The target was a DUF6968 family protein from Burkholderiales, or possibly a single domain of it.

Target sequence: MPRTALRRIIAKRTYDLAAESGTGSRPVTLAISEPQREPGSGSYRCFYRIAGLQYPVLRYAAGADAVQALLLATVNAASLLYTSDEWKQGRLTQHGSRNLDLPAISRVFGEAVPDKTLELVV

Starting binder sequence: MDKEDARIFLFFAKNTAEGAKGAAKSDPEEAKEVVREAAPDVEYLADKAGLTDEQLERAKERARESMDPEEAELFAELIDLVLERRERRR

The two are predicted to dock like this:
């Protein structure tokens, strides 16, 4: 059991989730924890939480060091936000925009990741 | 299949394998745990993309042909876990 999962949040952002009825909104929060070295290992884990989506997220990314763990946690959290039904429905926004200001494949790589990576399944 | 979701699935799965490779430098058993604990998310993303079991099997084969060998094996282990989880759902 990770005792330090969300012990020290180092970054937090709140998004707006419009109700399906079109009236009202509620918060969706992304919290990223300080990357921490695993006891008994030289590897690092960076926990993150996304609260407010139908698909609840409390996860971590691992890495050889804190930088790798943090980077992977951030981009993987973005991946989960940008694939959510809420975002696809146009209900998940930041200040009225569907641009969540996160490094995601459609934002960081754009169509540049129609590279050899997609060929792995097509 | 939704091509954009498939790209995000591959990005997430490849990132997971890269992180597990990083962990393996310190502790090979840590790498296995990282892969195992990520499998539910990778399964969720594969389902969102509409990827078939055949497409997942092909992804393993293609990864071995094109990715760093150590990452490719961790990626394949991750895909195997997704396939096992799908089988248990049937």
């Amino acid at each position: 059991m990770p005792r330090t999962a969300l012990r020290r949040i180092i970054a937090k952002r709140t998004y707006d989730l419009a109700a399906e009825s079109g009236t009202g909104s509620r918060p969706v929060t992304l919290a990223i924890s300080e990357p921490q070295r695993e006891p008994g290992s030289g590897s690092y884990r960076c926990f993150y939480r996304i609260a407010g989506l139908q698909y609840p997220v409390l996860r971590y990314a691992a890495g050889a060091d804190a930088v790798q763990a943090l980077l992977l946690a951030t981009v993987n959290a973005a991946s989960l936000l940008y694939t959510s039904d809420e975002w696809k429905q146009g209900r998940l926004t930041q200040h009225g925009s569907r641009n969540l200001d996160l490094p995601a494949i459609s934002r960081v790589f754009g169509e540049a990741v129609p590279d050899k990576t997609l060929e792995l399944v097509v | 299949m939704d091509k954009e979701d498939a790209r995000i699935f591959l990005f997430f799965a490849k990132n997971t394998a890269e992180g597990a490779k990083g962990a393996a430098k310190s502790d090979p058993e840590e790498a296995k745990e990282v892969v195992r604990e990520a499998a539910p998310d990778v399964e969720y993303l594969a389902d969102k993309a509409g990827l078939t079991d055949e497409q997942l099997e092909r992804a393993k084969e293609r990864a071995r042909e094109s990715m760093d060998p150590e990452e490719a094996e961790l990626f394949a282990e991750l895909i195997d876990l997704v396939l096992e989880r799908r089988e248990r759902r049937r």

All structures and binding outcomes here were predicted from models of the target–binder complex, not measured.

Trial 1 introduced M1I/I8L/F12N/N15L into the starting binder, the initial parent sequence, and predicted binding was much weaker. On the binder's first helix, F12 had rested against target N76 and L80; the smaller, polar N12 hydrogen-bonded to N76 but left L80. L15 reached target V75 but could not make N15's hydrogen bond to N76. L8 kept I8's contacts and added target Y82, while I1 made no lasting contact. Reduced nonpolar burial at position 12 may have contributed.

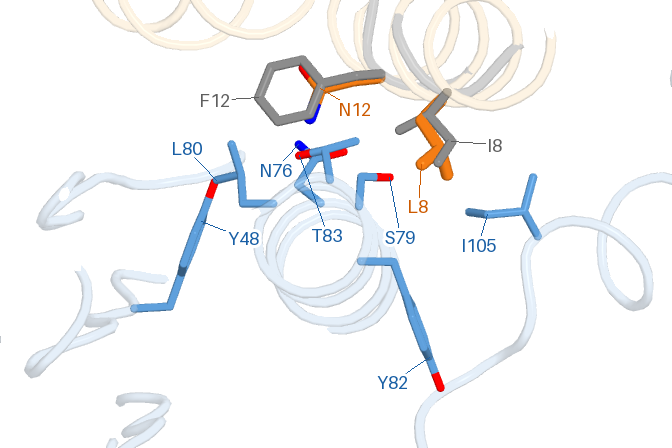
I8L and F12N near target N76, S79, L80 and I105, with old side chains in gray, new ones in orange and target residues in blue. Only one of the repeated predictions is pictured each time, with dashes for its possible hydrogen bonds; only those that persist from model to model count as bonds in the text.

Trial 2, E4K/D5N/F12Y/E30S, came out far behind in the prediction. Y12 preserved the ring's contacts and hydrogen-bonded to target Y48, and K4 reached target W87 and F109. However, neutral N5 gave up the salt bridge to target K88, and S30, on the second helix, gave up the one to target R45. The lost charge pairs, or the cost of burying a hydroxyl, may have outweighed the gains.

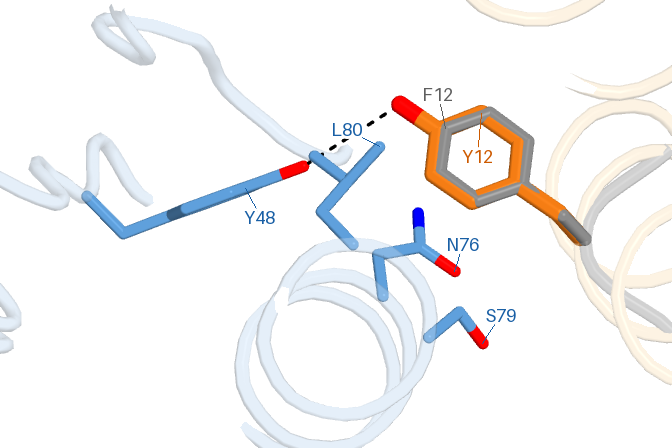
F12Y beside target Y48, N76, S79 and L80.

With S26A/E30D/E37I in trial 3, the modelled interface deteriorated. A26 stayed against the target's G42 loop, and the shorter D30 still paired with target R45. I37 remained on target Y60 but lacked the carboxylate with which E37 had bonded to both Y60 and R45. That loss of polar contacts along the target's strands was a plausible cause.

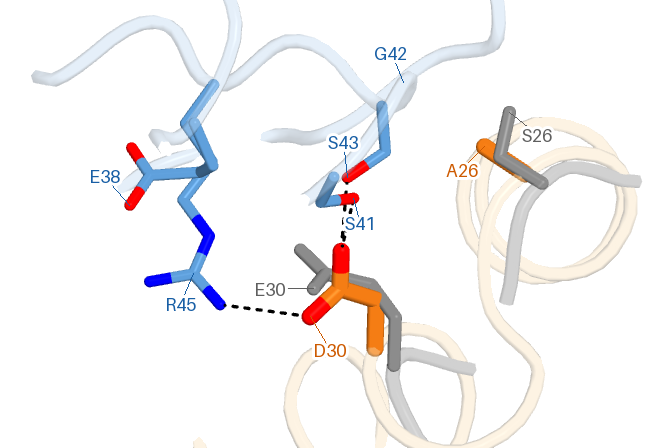
E30D and S26A with target E38, S41, G42, S43 and R45.

Trial 4 tested F12P/S26R/E30Q/D41A, and predicted binding was far weaker. The binder shifted on the target. Proline, which tends to disrupt helices, touched target V75 in place of N76 and L80. A41 lost D41's salt bridge to target R59 and hydrogen bond to Y55. Q30 traded target R45 for backbone bonds to G42 and A64, and R26 found no stable partner.

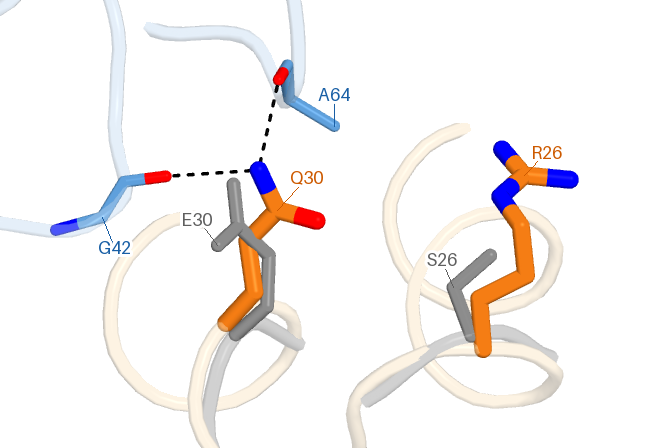
E30Q and S26R near target G42 and A64, with the old binder overlaid on the new pose.

In trial 5, L10N/F12I/E18V/S26I made the modelled interface deteriorate sharply. Binder L10 had lain along the target's C-terminal tail, at T117, L118, L120 and V121; N10 stayed there and hydrogen-bonded to the backbone of L118 and V121. I26 added target S43, and V18 remained peripheral. I12 kept target N76 but lost L80, suggesting that a branched aliphatic side chain filled this site less well than the ring.

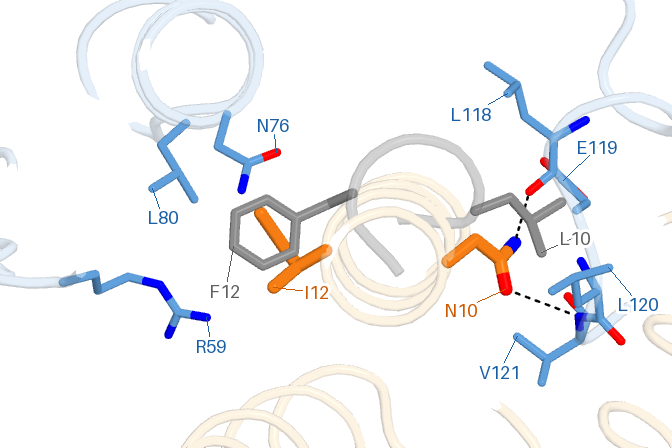
L10N and F12I with target N76, L80, L118, L120 and V121.

N15K/D41I/Y44E, in trial 6, fell far behind in the prediction. No reliable pose emerged, so the new contacts were unknown. In the parent sequence, N15 had bonded to target N76, D41 to target Y55 and R59, and Y44 had leaned against Y55. Each replacement changed the charge at one of these sites.

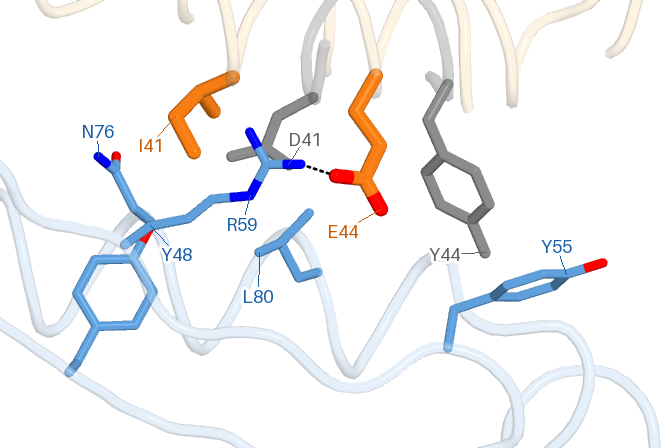
D41I and Y44E with target Y55, R59, N76 and L80.

Predicted binding was much weaker with F12I/A23L/V34I in trial 7. Here too the binder could not be placed with confidence. Besides removing the F12 ring, the mutations enlarged A23, which had grazed target S43 and A62–A64, and V34, which had sat on A62. Crowding was possible but could not be confirmed.

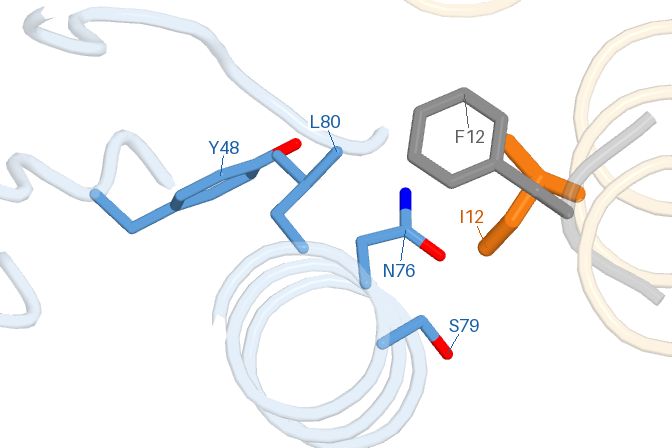
F12I at target Y48, N76, S79 and L80.

Trial 8 made F12L/G19A/S26A, and the modelled interface deteriorated greatly. Leucine, like isoleucine, touched target N76 without reaching L80, and binder N15 lost its bond to N76. A19 only brushed target A62, while position 26 moved from target G42 to S41. Hydrophobicity alone seemed insufficient at position 12, though that mutation was not isolated.

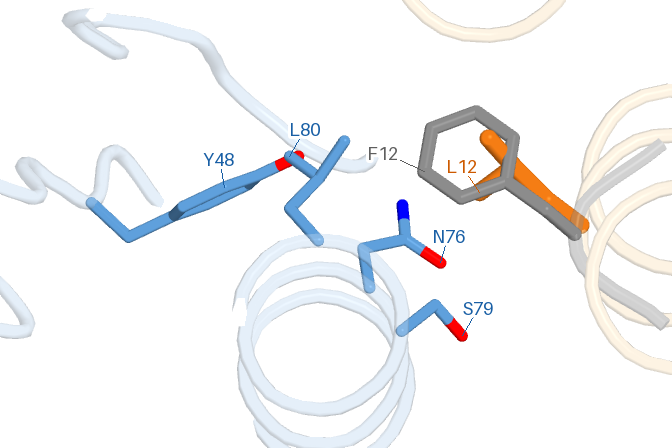
F12L alongside target Y48, N76, S79 and L80.

Trial 9 combined L10F/E30V/A59P/M67R, and predicted binding was essentially unchanged. F10 and P59 lost their hold on the target's tail, including A59's backbone hydrogen bond to L120, and R67 made no lasting contact. V30 gave up the salt bridge to target R45 but also removed a negative charge beside target E38, which may have compensated. The contacts did not explain why losing the tail cost so little. The parent sequence was kept.

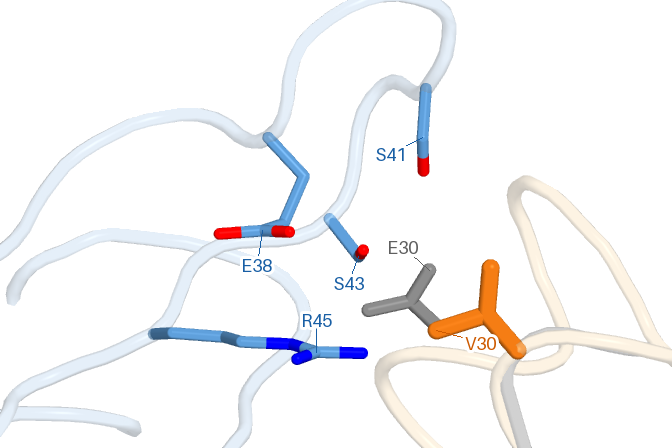
E30V near target E38, S41, S43 and R45.

In trial 10, E4S/I8D/D27Y came out behind in the prediction. Binder I8 had contacted target S79, T83 and I105; D8 lost I105 and placed a charge against a partly nonpolar surface, a likely penalty. Y27 settled against target S41, and S4, like E4, had no steady partner.

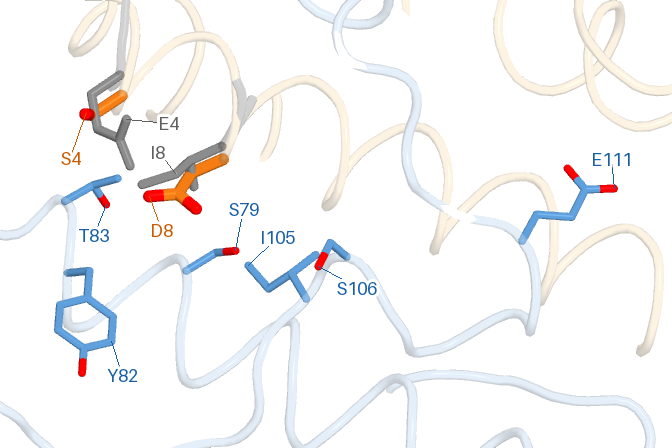
I8D and E4S with target S79, Y82, T83 and I105.

R7M/F12T/E30H gave far weaker predicted binding in trial 11. The small T12 hydrogen-bonded to target S79 but left N76 and L80, and binder N15 again lost its bond to N76. Position 7 moved from target L118 to P114, and H30 replaced the salt bridge to target R45 with a hydrogen bond. As in trial 1, a polar contact apparently did not replace the ring.

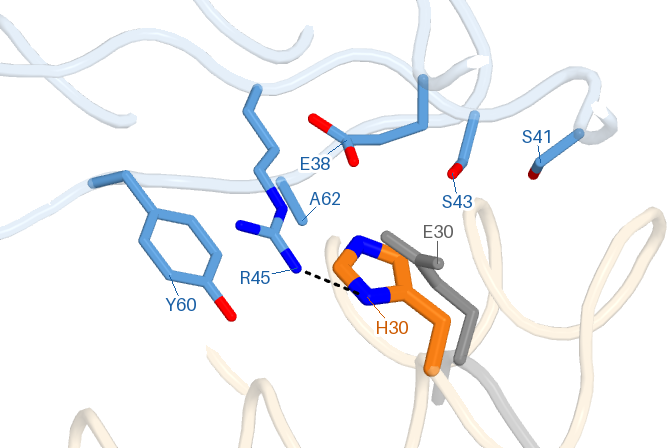
E30H among target E38, S43, R45 and Y60.

The modelled interface deteriorated markedly in trial 12, with A23V/E30Q/L45A. Binder L45, on the second helix, had covered target L80 and T83, and alanine was too short to hold either. V23 pressed against target S43, A62 and G63, while Q30 kept a hydrogen bond to target R45. Both uncovering L80 and adding bulk at position 23 could have hurt.

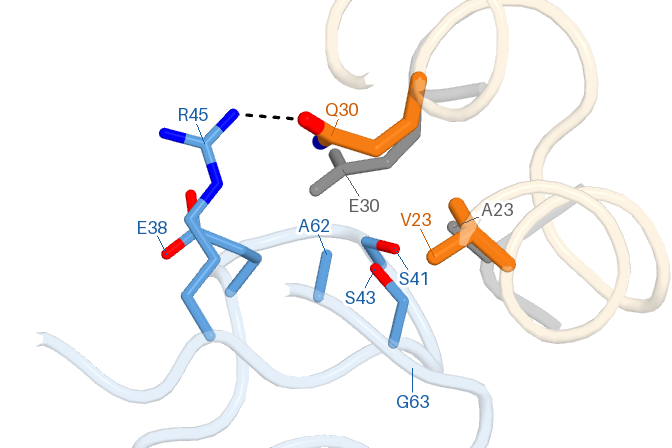
E30Q and A23V beside target S43, R45, A62 and G63.

Trial 13, F11I/E18K/D27N, finished about level in the prediction. I11 kept target I105 but lost V75, while the long K18 lay against target Q68 and L72, which E18 had only skimmed. N27 gave up a marginal contact with target S41. Either the changes offset each other or position 11 needed its ring little. The parent sequence stayed the same.

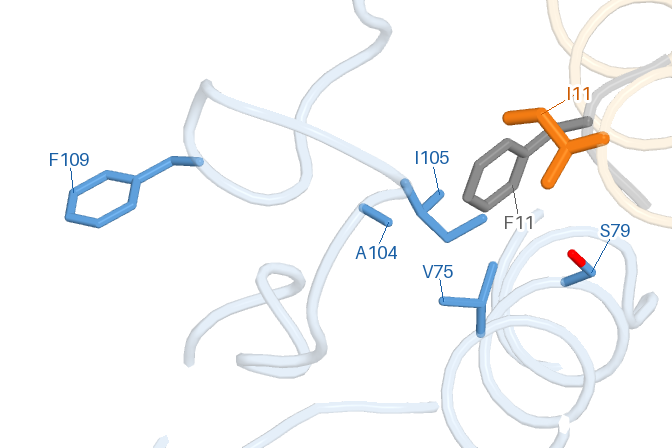
F11I near target V75, S79, I105 and F109.

Trial 14 carried A6D/A23P/L45Y/R58K, and predicted binding was much weaker. The model gave no trustworthy placement. The mutations put a charge near target L118 and V121, a proline in the first helix and a bulky ring where L45 had met target L80 and T83. They also replaced the arginine that had bonded to the target's V121 backbone. Their effects could not be separated.

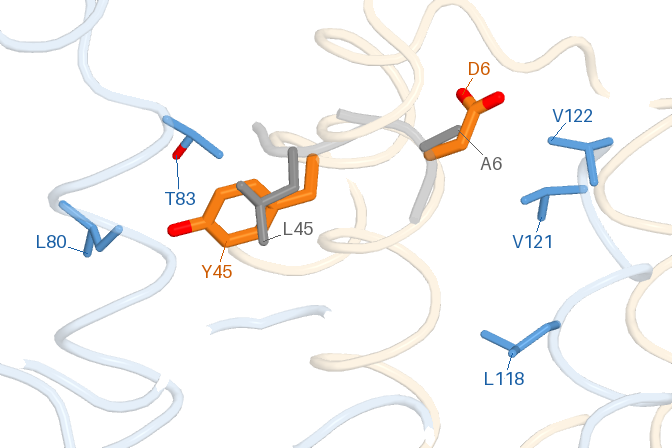
L45Y and A6D with target L80, T83, L118 and V121.

With E4S/R7F/F9Y/R62N, trial 15 came out behind in the prediction. F7 exchanged target L118 for I105, V113 and T117, Y9 reached target V121, and S4 grazed target F109. On the third helix, N62 stayed on target L120 and bonded to the E119 backbone, but binder A59 lost its backbone bond to L120. These mostly favorable-looking contacts did not account for the decline.

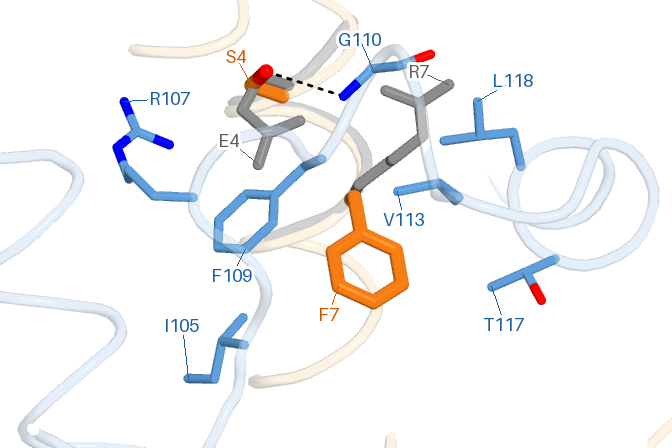
R7F and E4S near target I105, F109, V113, T117 and L118.

In trial 16, V34E/Y44P/Q55L/R62Y left predicted binding far weaker. E34 gained polar contacts with target R45 and Y60, and L55 and Y62 added contact with the target's tail. P44, however, lost Y44's contact with target Y55 and may have distorted the second helix. E34 also added an acid among binder E30, E33 and E37, possibly causing repulsion.

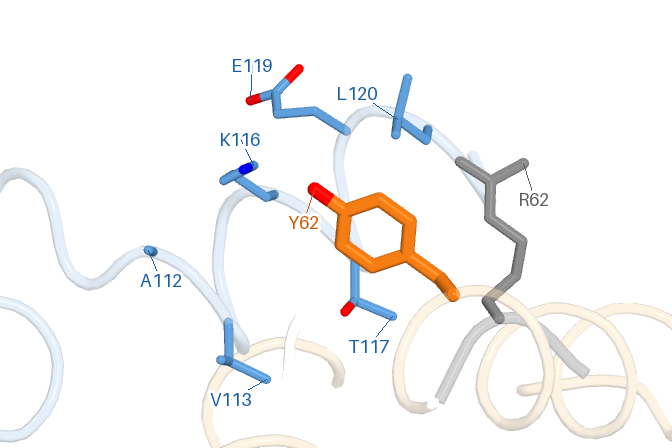
R62Y with target K116, T117, E119 and L120.

Trial 17 applied K3R/R7M/P40I, and the modelled interface improved. M7 kept R7's contact with target L118, now with an uncharged side chain suited to a leucine. R3 and I40 made only glancing contacts, and binder E30 and E37 lost hydrogen bonds to target S43 and Y60. The contacts explained little of the gain; replacing proline may have steadied the second helix. R7M had also appeared in trial 11, where losing F12 could have masked any benefit. This design became the parent sequence.

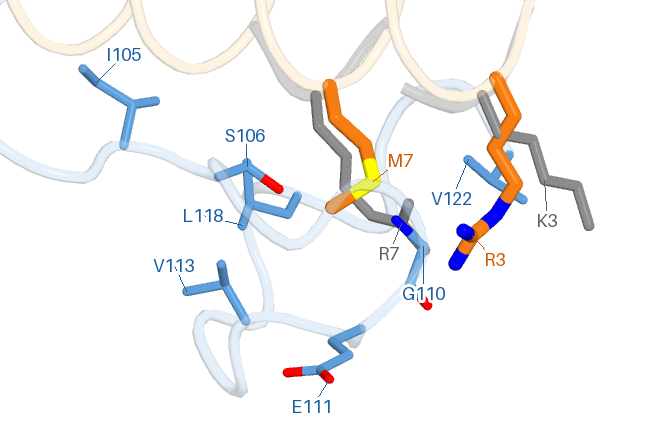
R7M and K3R with target I105, V113, L118 and V122.

Against the new parent sequence, L10M/F12Y/E37Y/R58H gave weaker predicted binding in trial 18. M10 lost target L118, H58 remained marginal, and binder A59 slipped off target L120. Y37 added target R59 and a bond to the L58 backbone. Y12 again kept the ring's contacts and bonded to target Y48. A looser hold on the tail or an unfavorably buried hydroxyl could have been responsible.

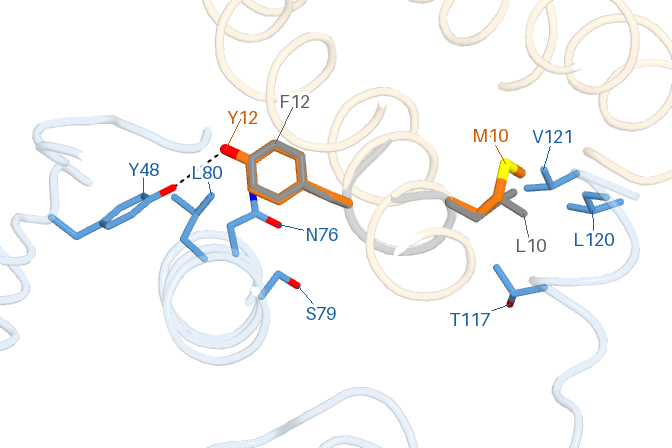
L10M and F12Y with target Y48, N76, L80, T117 and L120.

Trial 19, R3L/L10Q/D27N/E33D, came out ahead in the prediction. Where L10 had only packed, Q10 hydrogen-bonded to the target's T117 and L120 backbone and to E119, while still touching L118 and L120. Binder K14 gained a salt bridge to E119. D33 retained target R45 and added a bond from its own backbone to Y60; L3 and N27 were peripheral. Glutamine probably suited the tail's exposed backbone, although no variant isolated it. All four mutations were carried forward.

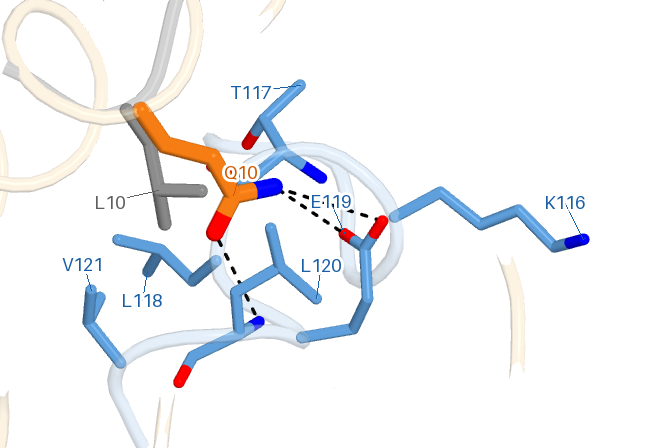
L10Q along target K116, T117, L118, E119, L120 and V121.

The trial 19 design was the best overall, with much stronger predicted binding than the start and a confidently modelled interface. It differed from the start by K3L/R7M/L10Q/D27N/E33D/P40I.

Final binder sequence: MDLEDAMIFQFFAKNTAEGAKGAAKSNPEEAKDVVREAAIDVEYLADKAGLTDEQLERAKERARESMDPEEAELFAELIDLVLERRERRR

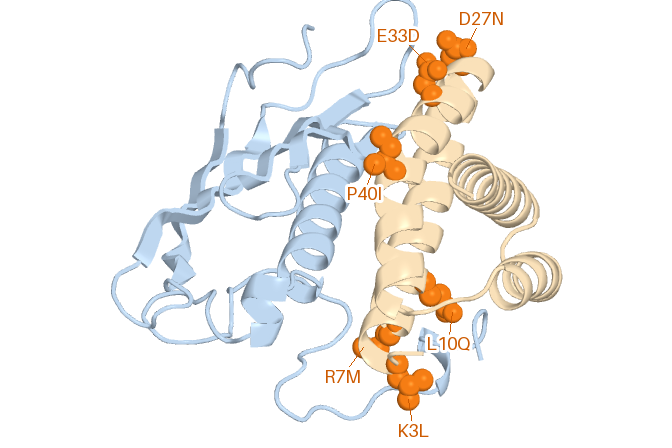
The final complex, with the target in pale blue, the binder in pale orange and side chains that differ from the start as orange spheres.

Because mutations always came in groups, the preferences at single positions remained inferences. Against the target helix spanning L72 to T83, the predictions favored nonpolar side chains at binder I8, F12 and L45, with N15 beside them. Every design that replaced F12 fell behind, even with tyrosine, whereas position 11 appeared to accept isoleucine. Along the target's strands, they favored acids at binder positions 33, 37 and 41, facing target R45, R59 and Y60, and Y44 against target Y55; the acid at position 30 seemed dispensable. At the target's tail, they favored methionine at binder position 7 for the nonpolar residues around I105, V113 and L118, glutamine at 10 for the backbone, and K14 for E119.

The predictions disfavored designs with a charge at binder position 8, anything larger than alanine at 23, substitutes for L45 or D41, or proline at 12, 23 or 44. Extra contacts elsewhere did not rescue designs that had given up these features.